# Side-chain swaps in a nanobody against a UPF0175 family protein

Target, a UPF0175 family protein from a Saprospiraceae bacterium: MVLIDDSLLEAASMSEQELKVELALMLYAQQRLSFGQARKLADMGYYEFEKLLFDRHIASHYDIEEFKEDIKTVEILRRDSNQ

Starting nanobody: QVQLVESGGGSVQAGGSLRLSCAASGSTSYIVIMGWYRQAPGKQRELVAAITAFGIAAYADFVKGRFTISRDNAKNTVYLQMNSLKPEDTAVYYCKAVQESPENPDVFYDYWGQGTQVTVSS

Predicted complex (target, then binder):
């Protein structure tokens, strides 16, 4: 867990959510987080986070194989109603 | 519910070109990936190319350089331009779309087209 003093967020005129989004964008742009990790930090879905990267002109290093791995885990959950 | 309609398949001579189209209709919001898979007789279905909602494309190693995937957002349509076709490219080509649930972004829905035959003669 990381704690940030509320007075510093207040001074920056930022909400907690805004800080998480900016951290996600920074760490993604620095290639320190994958697309899936960064969008979770930002509390965003895949569509919304890709739109944010596009709107911010951040070069995407999104690997389609990485995306397939992320949705593979979700597909297992979707198959609860199972064939 | 998303429906995918493929077109553009057919027969060509080796070295020729085809352009496949896949039009998505229905509830098409939050489609995060569209792409093309192919299946030759007796083989498993394999990824050929995919493109994200905002235009990031990826290609299987065997087709990079010869095929180009693109999309037209206004028409909800994805294209596969296939150049320098080889007999080994003969297969049924399937369009796939992956839609993220707007209620739960960790839930995804897959949709498949009917397939379109591509036949490349030597």

The site is largely helical. The nanobody's CDR1 lies against target Tyr46, Tyr47 and Phe67, its CDR2 runs from target Tyr47 to the Ser60–Ile64 stretch, and its CDR3 reaches target Arg39, Tyr46, Val74 and Arg78. Numbering is sequential along each chain rather than by an antibody scheme.

All structures and outcomes here are computed, with no experiment behind them. Each trial alters the reference, the best design so far, and its swaps are kept only if they improve on it. Residues are the binder's unless marked as the target's.

## Trial 1

**Problem.** Phe54 rests against target Tyr47, Glu50, Lys51 and Phe54, and Ile56 against target Ser60 and Tyr62. How does Phe54Thr/Ile56Phe compare with the reference in predicted binding?

**Solution.** It falls behind. No reliable bound arrangement emerges, so its contacts are unknown. Threonine may be too short to cover the surface that the ring did.

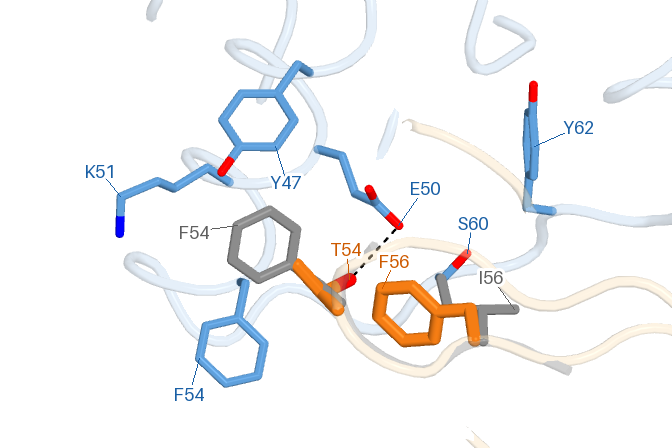
Phe54Thr/Ile56Phe near target Tyr47, Glu50 and Tyr62, with old side chains gray, new ones orange and target residues blue. Each close-up shows one of several predicted models, with close polar atoms joined by dashes; the text goes by what most predictions agree on, which may be fewer bonds.

## Trial 2

**Problem.** Ile31 grazes target Tyr47 and Ala53 packs against it, while Phe54 and Ile56 sit as before. Is Ile31Glu/Ala53Glu/Phe54Leu/Ile56Tyr predicted to be a better binder?

**Solution.** No, a far poorer one, again without a dependable placement. Adding negative charges near target Tyr47 and the acidic Glu50 could be costly, but no swap is isolated.

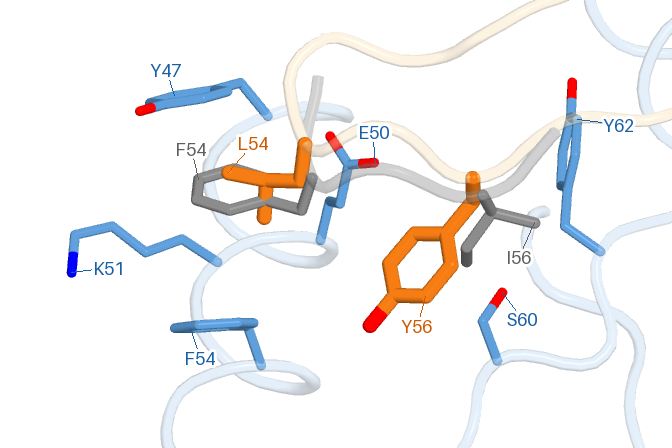
Phe54Leu/Ile56Tyr near target Tyr47, Phe54 and Tyr62.

## Trial 3

**Problem.** Thr52 hydrogen-bonds to target Glu50 and, like Ile56, touches target Tyr62. Does Thr52His/Ile56Gln impair predicted binding?

**Solution.** Yes. His52 keeps the hydrogen bond and reaches target Phe67, while Gln56 bonds to target Ser60 but leaves Tyr62. Losing that aromatic contact may outweigh the gains.

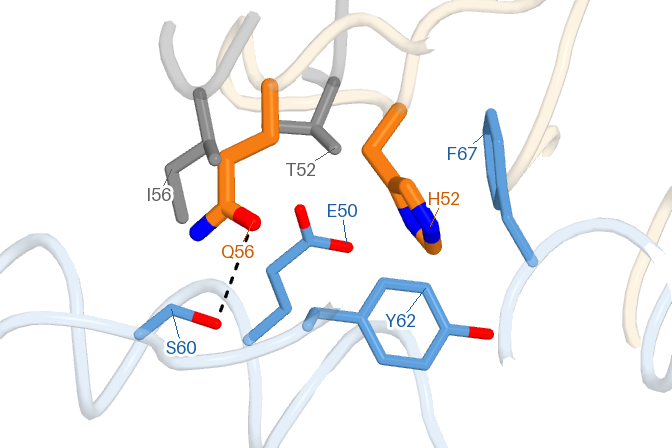
Thr52His/Ile56Gln with target Glu50, Ser60, Tyr62 and Phe67.

## Trial 4

**Problem.** Tyr30 lies on target Tyr47, and Phe108 on target Tyr46 and Val74. Is Tyr30His/Phe108Arg expected to enhance affinity, reduce it or be neutral?

**Solution.** It reduces predicted affinity. His30 retains its contact, but Arg108 loses target Tyr46 and brings positive charge near target Arg39. Repulsion and poorer packing are plausible causes.

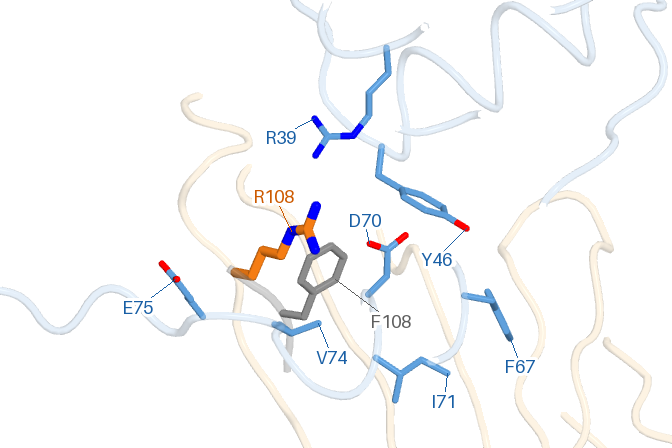
Phe108Arg with target Arg39, Tyr46 and Val74.

## Trial 5

**Problem.** Thr52 bonds to target Glu50, and Ile56 contacts target Ser60 and Tyr62. Would Thr52Lys/Ile56Thr leave predicted binding unaffected?

**Solution.** No, it rises, and this becomes the reference. Lys52 stretches along target Tyr46, Glu50 and Tyr62, hydrogen-bonding to Tyr46 and forming a salt bridge with target Glu66. Thr56 meets target His61 and Tyr62. The binder shifts, bringing framework Tyr37 onto target Phe67. Lysine's long carbon chain and positive tip probably suit these aromatic, acidic surroundings, though the swaps share the credit.

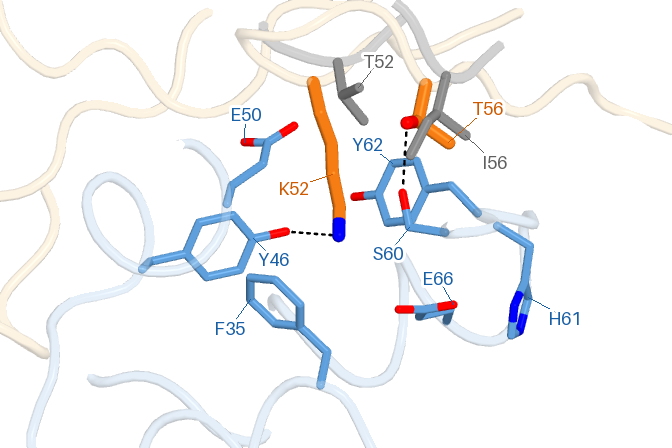
Thr52Lys/Ile56Thr with target Tyr46, Glu50, Tyr62 and Glu66.

## Trial 6

**Problem.** Val32 touches target Tyr46 and Tyr47, Thr56 touches target His61 and Tyr62, and Ala57 brushes that same Tyr62. Where does Val32Ile/Thr56Asn/Ala57Thr stand against the reference in predicted binding?

**Solution.** Ahead of it, so all three swaps carry forward. Asn56 hydrogen-bonds to target Ser60 while staying on Tyr62, a combination Gln56 missed. Ile32 keeps both tyrosines and Thr57 remains peripheral. The new bond may help, as may isoleucine's extra bulk.

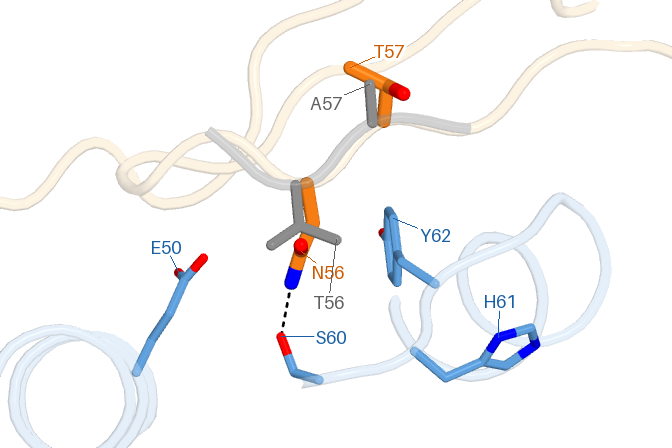
Thr56Asn/Ala57Thr near target Ser60, His61 and Tyr62.

## Trial 7

**Problem.** Ile31 skims target Tyr47, Val98 touches target Val74, Val107 touches target Ser81, and Phe108 covers target Tyr46, Val74 and Leu77. Is Ile31Leu/Val98Ile/Val107Glu/Phe108Trp expected to bind better?

**Solution.** Yes, and it becomes the reference. Trp108 keeps the old partners and adds target Thr73, Ile98 stays on target Val74, and Leu31 and Glu107 make no lasting contact. Ile33 gains target Tyr46, and framework Tyr37 and Leu47 gain target Phe67 and Lys68, respectively. Fuller hydrophobic packing seems to outweigh the loss of Asp106's salt bridge with target Arg39.

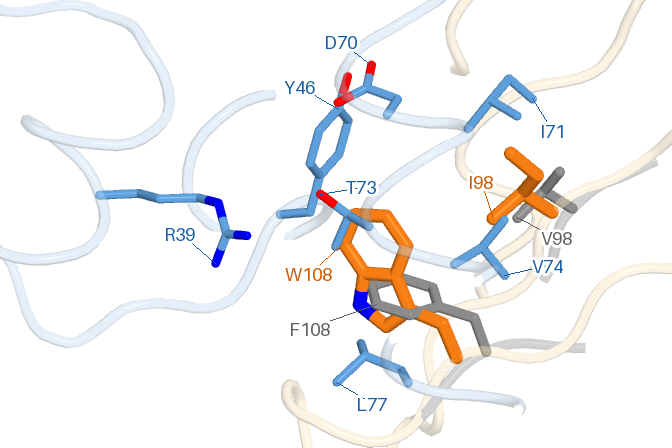
Phe108Trp/Val98Ile with target Tyr46, Thr73, Val74 and Leu77.

## Trial 8

**Problem.** Lys52 hydrogen-bonds to target Tyr46, Tyr59 grazes target Ile64, and Asp110 pairs with target Arg78. Does Lys52Met/Tyr59Trp/Asp110Gln harm predicted binding?

**Solution.** Yes, severely. Met52 packs against target Phe35, Glu50 and Tyr62 but loses Tyr46. Gln110 gives up the salt bridge and moves to target Ile76 as the binder shifts, while Trp59 stays marginal. Neutralizing both charges probably removes useful anchors.

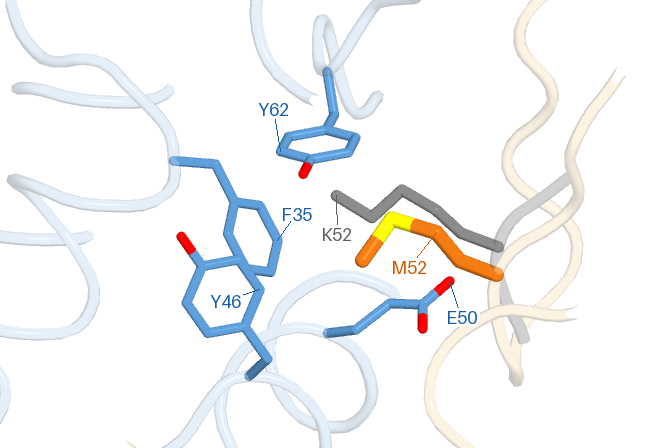
Lys52Met with target Phe35, Tyr46, Glu50 and Tyr62.

## Trial 9

**Problem.** Tyr30 contacts target Tyr47, Ile32 and Lys52 both contact target Tyr46, and Thr57 brushes target Tyr62 and Asp63. Classify Tyr30Phe/Ile32Leu/Lys52Tyr/Thr57Asn by its predicted effect on affinity.

**Solution.** Strongly affinity-reducing. Phe30 and Leu32 keep their partners, and Asn57 stays peripheral. Tyr52 reaches target Phe67 and bonds to target Asp70 but abandons Tyr46, while Ile33 loses target Tyr46 and Asp70. A rigid ring at 52 may disturb the neighboring packing.

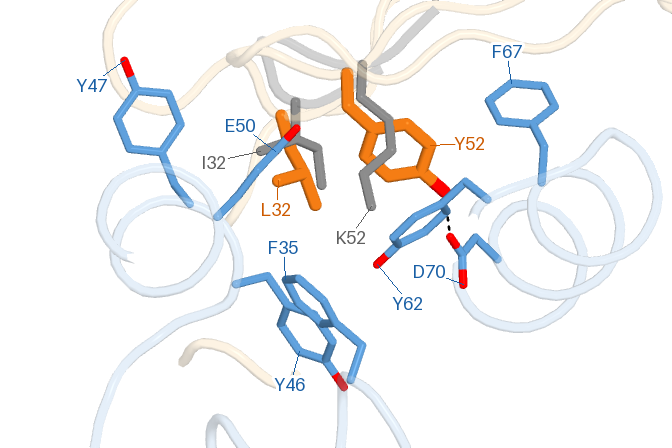
Lys52Tyr/Ile32Leu with target Tyr46, Tyr47, Phe67 and Asp70.

## Trial 10

**Problem.** Tyr30 sits on target Tyr47, Ile32 on target Tyr46 and Tyr47, and Ala58 on target Tyr62 and Asp63. Is it true that Tyr30Ala/Ile32Met/Ala58Ser leaves predicted binding unchanged?

**Solution.** No, it drops. All three positions keep their partners, so the contacts do not explain the decline. Alanine may simply bury less surface than tyrosine.

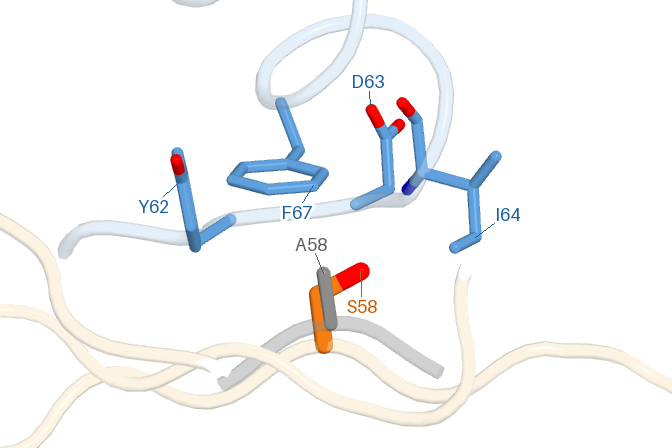
Ala58Ser near target Tyr62, Asp63 and Ile64.

## Trial 11

**Problem.** Ala50 packs against target Phe67, Thr57 skims target Tyr62 and Asp63, and Tyr59 skims target Ile64. How does Ala50Arg/Thr57Ser/Tyr59Glu stack up in predicted binding?

**Solution.** Far behind the reference. Arg50 bonds to target Tyr62 and forms a salt bridge with target Asp70, while Ser57 and Glu59 touch little or nothing. However, framework Tyr37 loses target Phe67, and Leu47 loses target Ile64 and Lys68. Arginine's bulk may pry this patch apart.

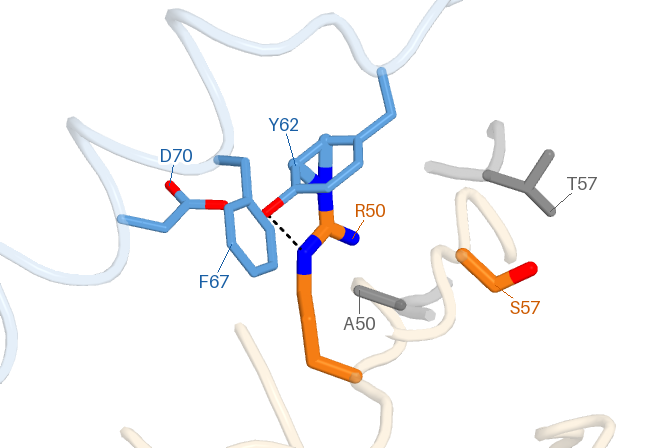
Ala50Arg/Thr57Ser with target Tyr62, Phe67 and Asp70.

## Trial 12

**Problem.** Ile33 contacts target Tyr46, Phe67 and Asp70, and Tyr59 lies at the edge by target Ile64. Is Ile33Val/Tyr59Arg predicted to be the better binder?

**Solution.** No, the two are on par, and the reference stays. Val33 holds target Tyr46 and Phe67, trading Asp70 for Tyr62, and Arg59 remains marginal. Valine, branched like isoleucine, appears to do a similar job.

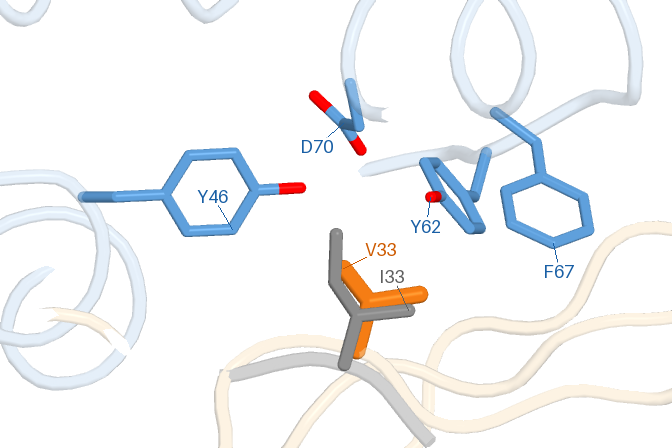
Ile33Val with target Tyr46, Tyr62, Phe67 and Asp70.

## Trial 13

**Problem.** Ile33 touches target Tyr46, Phe67 and Asp70, and Trp108 spans target Tyr46, Thr73, Val74 and Leu77. Does Ile33Met/Trp108Tyr weaken predicted binding?

**Solution.** Yes. Met33 keeps only target Phe67, and Tyr108 loses target Tyr46 and Thr73. Tyr108 bonds to target Arg39 and Asp106 regains its salt bridge there, but these apparently cannot replace the packing around Tyr46.

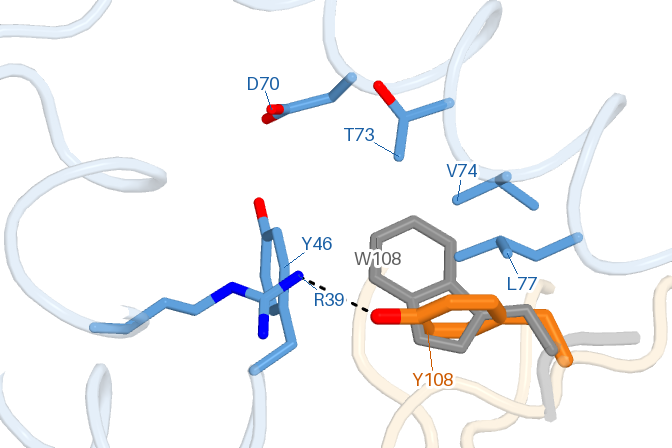
Trp108Tyr with target Arg39, Tyr46, Val74 and Leu77.

## Trial 14

**Problem.** Tyr30 touches target Tyr47, Phe54 covers target Tyr47, Glu50, Lys51 and Phe54, and Asn56 bonds to target Ser60. Is Tyr30Ile/Phe54Gly/Asn56Asp predicted to be affinity-enhancing, affinity-reducing or neutral?

**Solution.** Affinity-reducing. Ile30 keeps its partner, but Gly54 retains only a backbone hydrogen bond to target Glu50. Asp56 still bonds to target Ser60 while placing negative charge near Glu50. Both lost packing and repulsion could contribute.

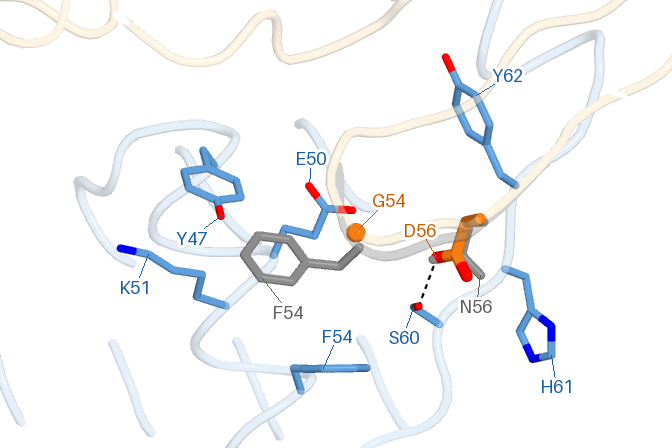
Asn56Asp/Phe54Gly with target Tyr47, Glu50, Phe54 and Ser60.

## Trial 15

**Problem.** Ile32 and Ala53 both touch target Tyr47, and Asp110 forms a salt bridge with target Arg78. Would predicted binding be unaffected by Ile32Val/Ala53Val/Asp110Tyr?

**Solution.** No, it falls. Both valines keep their partners. Tyr110 packs against target Val74 and Arg78 and bonds to target Glu75, but cannot form the salt bridge. Phe54 also loses its backbone bond to target Glu50. These losses may outweigh salt bridges gained by Lys52 and Asp106.

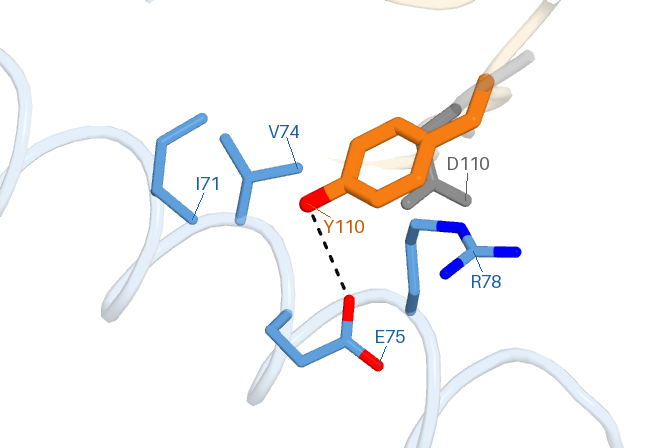
Asp110Tyr with target Val74, Glu75 and Arg78.

## Trial 16

**Problem.** Phe54 lies across target Tyr47, Glu50, Lys51 and Phe54, while Tyr59 just reaches target Ile64. How does Phe54Met/Tyr59Arg fare in predicted binding?

**Solution.** Roughly level, so the reference stands. Met54 preserves the ring's partners and the backbone bond, and Arg59 is again peripheral. Position 54 seems to need hydrophobic reach more than aromaticity, which also fits the poorer designs carrying the shorter glycine, threonine or leucine.

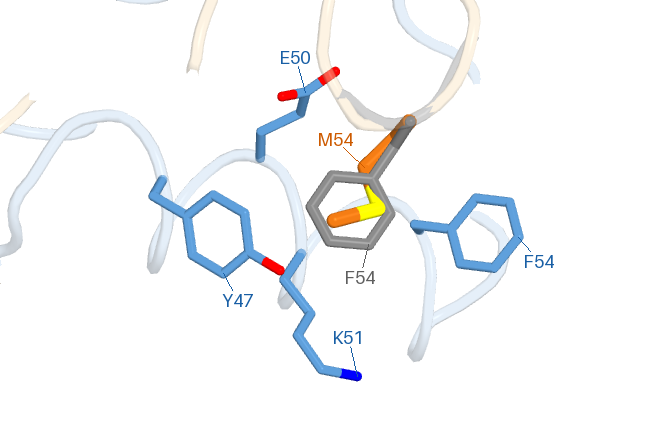
Phe54Met with target Tyr47, Glu50, Lys51 and Phe54.

## Trial 17

**Problem.** Lys52 bonds to target Tyr46, Asn56 to target Ser60, and Glu100 to the backbone of target Tyr46 and Tyr47. Trp108 also packs against target Tyr46. Is Lys52Leu/Asn56Ser/Glu100Gln/Trp108Phe expected to be a better binder?

**Solution.** No, a poorer one. Ser56 and Gln100 preserve their hydrogen bonds, and Gln100 adds target Glu48. Leu52 still packs but cannot bond to target Tyr46, and Phe108 loses that residue and target Thr73. A looser hold on Tyr46 is one likely reason.

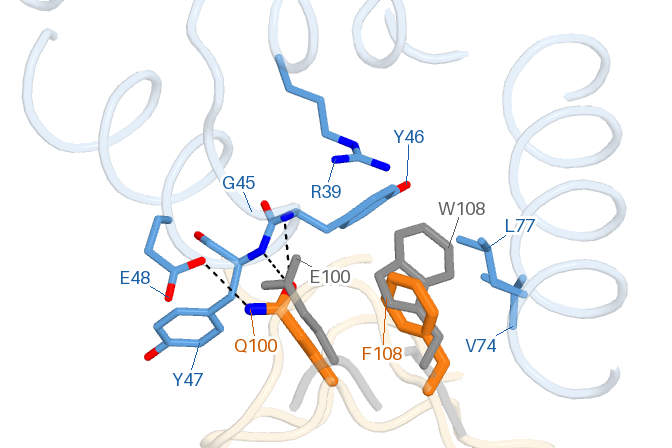
Trp108Phe/Glu100Gln with target Tyr46, Tyr47, Glu48 and Val74.

## Trial 18

**Problem.** Lys52 bonds to target Tyr46, Asn56 bonds to target Ser60, Ala58 touches target Tyr62 and Asp63, and Tyr59 grazes target Ile64. Does Lys52Gln/Asn56Tyr/Ala58Val/Tyr59Asn impair predicted binding?

**Solution.** Yes, greatly. Gln52 keeps lysine's contacts without its charge, Tyr56 bonds to the backbone of target Tyr62 instead of Ser60, and Asn59 stays marginal. Val58 adds target Ile64 and Phe67, but Tyr37 loses target Phe67 and Leu47 loses target Lys68. Crowding or the missing charge may be responsible, though the contacts hardly explain so large a drop.

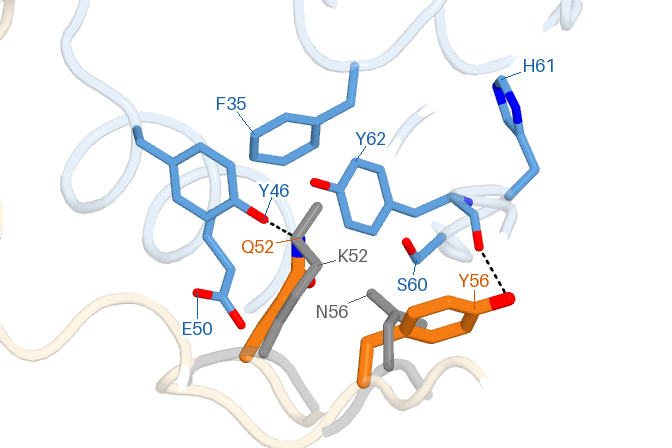
Lys52Gln/Asn56Tyr with target Tyr46, Glu50, Ser60 and Tyr62.

## The best design

The best design comes from trial 7 and combines Ile31Leu/Val32Ile/Thr52Lys/Ile56Asn/Ala57Thr/Val98Ile/Val107Glu/Phe108Trp. It is predicted to bind far better than the start, with a confidently modelled interface.

Final sequence: QVQLVESGGGSVQAGGSLRLSCAASGSTSYLIIMGWYRQAPGKQRELVAAIKAFGNTAYADFVKGRFTISRDNAKNTVYLQMNSLKPEDTAVYYCKAIQESPENPDEWYDYWGQGTQVTVSS

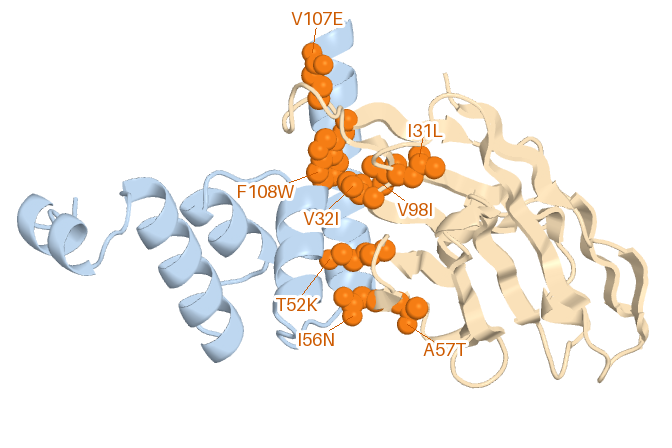
The final complex, with the target pale blue, the binder pale orange and side chains that differ from the start as orange spheres.

## What this target wants

Because swaps came in groups, preferences at single positions are inferences. The predictions favor surrounding target Tyr46: Ile32 and a branched hydrophobic residue at 33 pack against it, Lys52 hydrogen-bonds to it, Glu100 holds its backbone, and Trp108 links it to the helix bearing target Val74 and Leu77. Every design that replaces Lys52 or Trp108 scores a poorer prediction.

Around that center, they favor phenylalanine or methionine at 54 to cover target Tyr47 through Phe54, a compact neutral hydrogen-bonder such as Asn56 by target Ser60, and Asp110 opposite target Arg78. Alanines at 50 and 58 appear to leave room for the framework to meet target Phe67 and Lys68. Position 59 contributes little direct contact.

The predictions disfavor short side chains at 54, aromatic rings at 56, positive charge near target Arg39 and added negative charge near target Glu50. They also argue against gaining a salt bridge or hydrogen bond at the expense of close packing.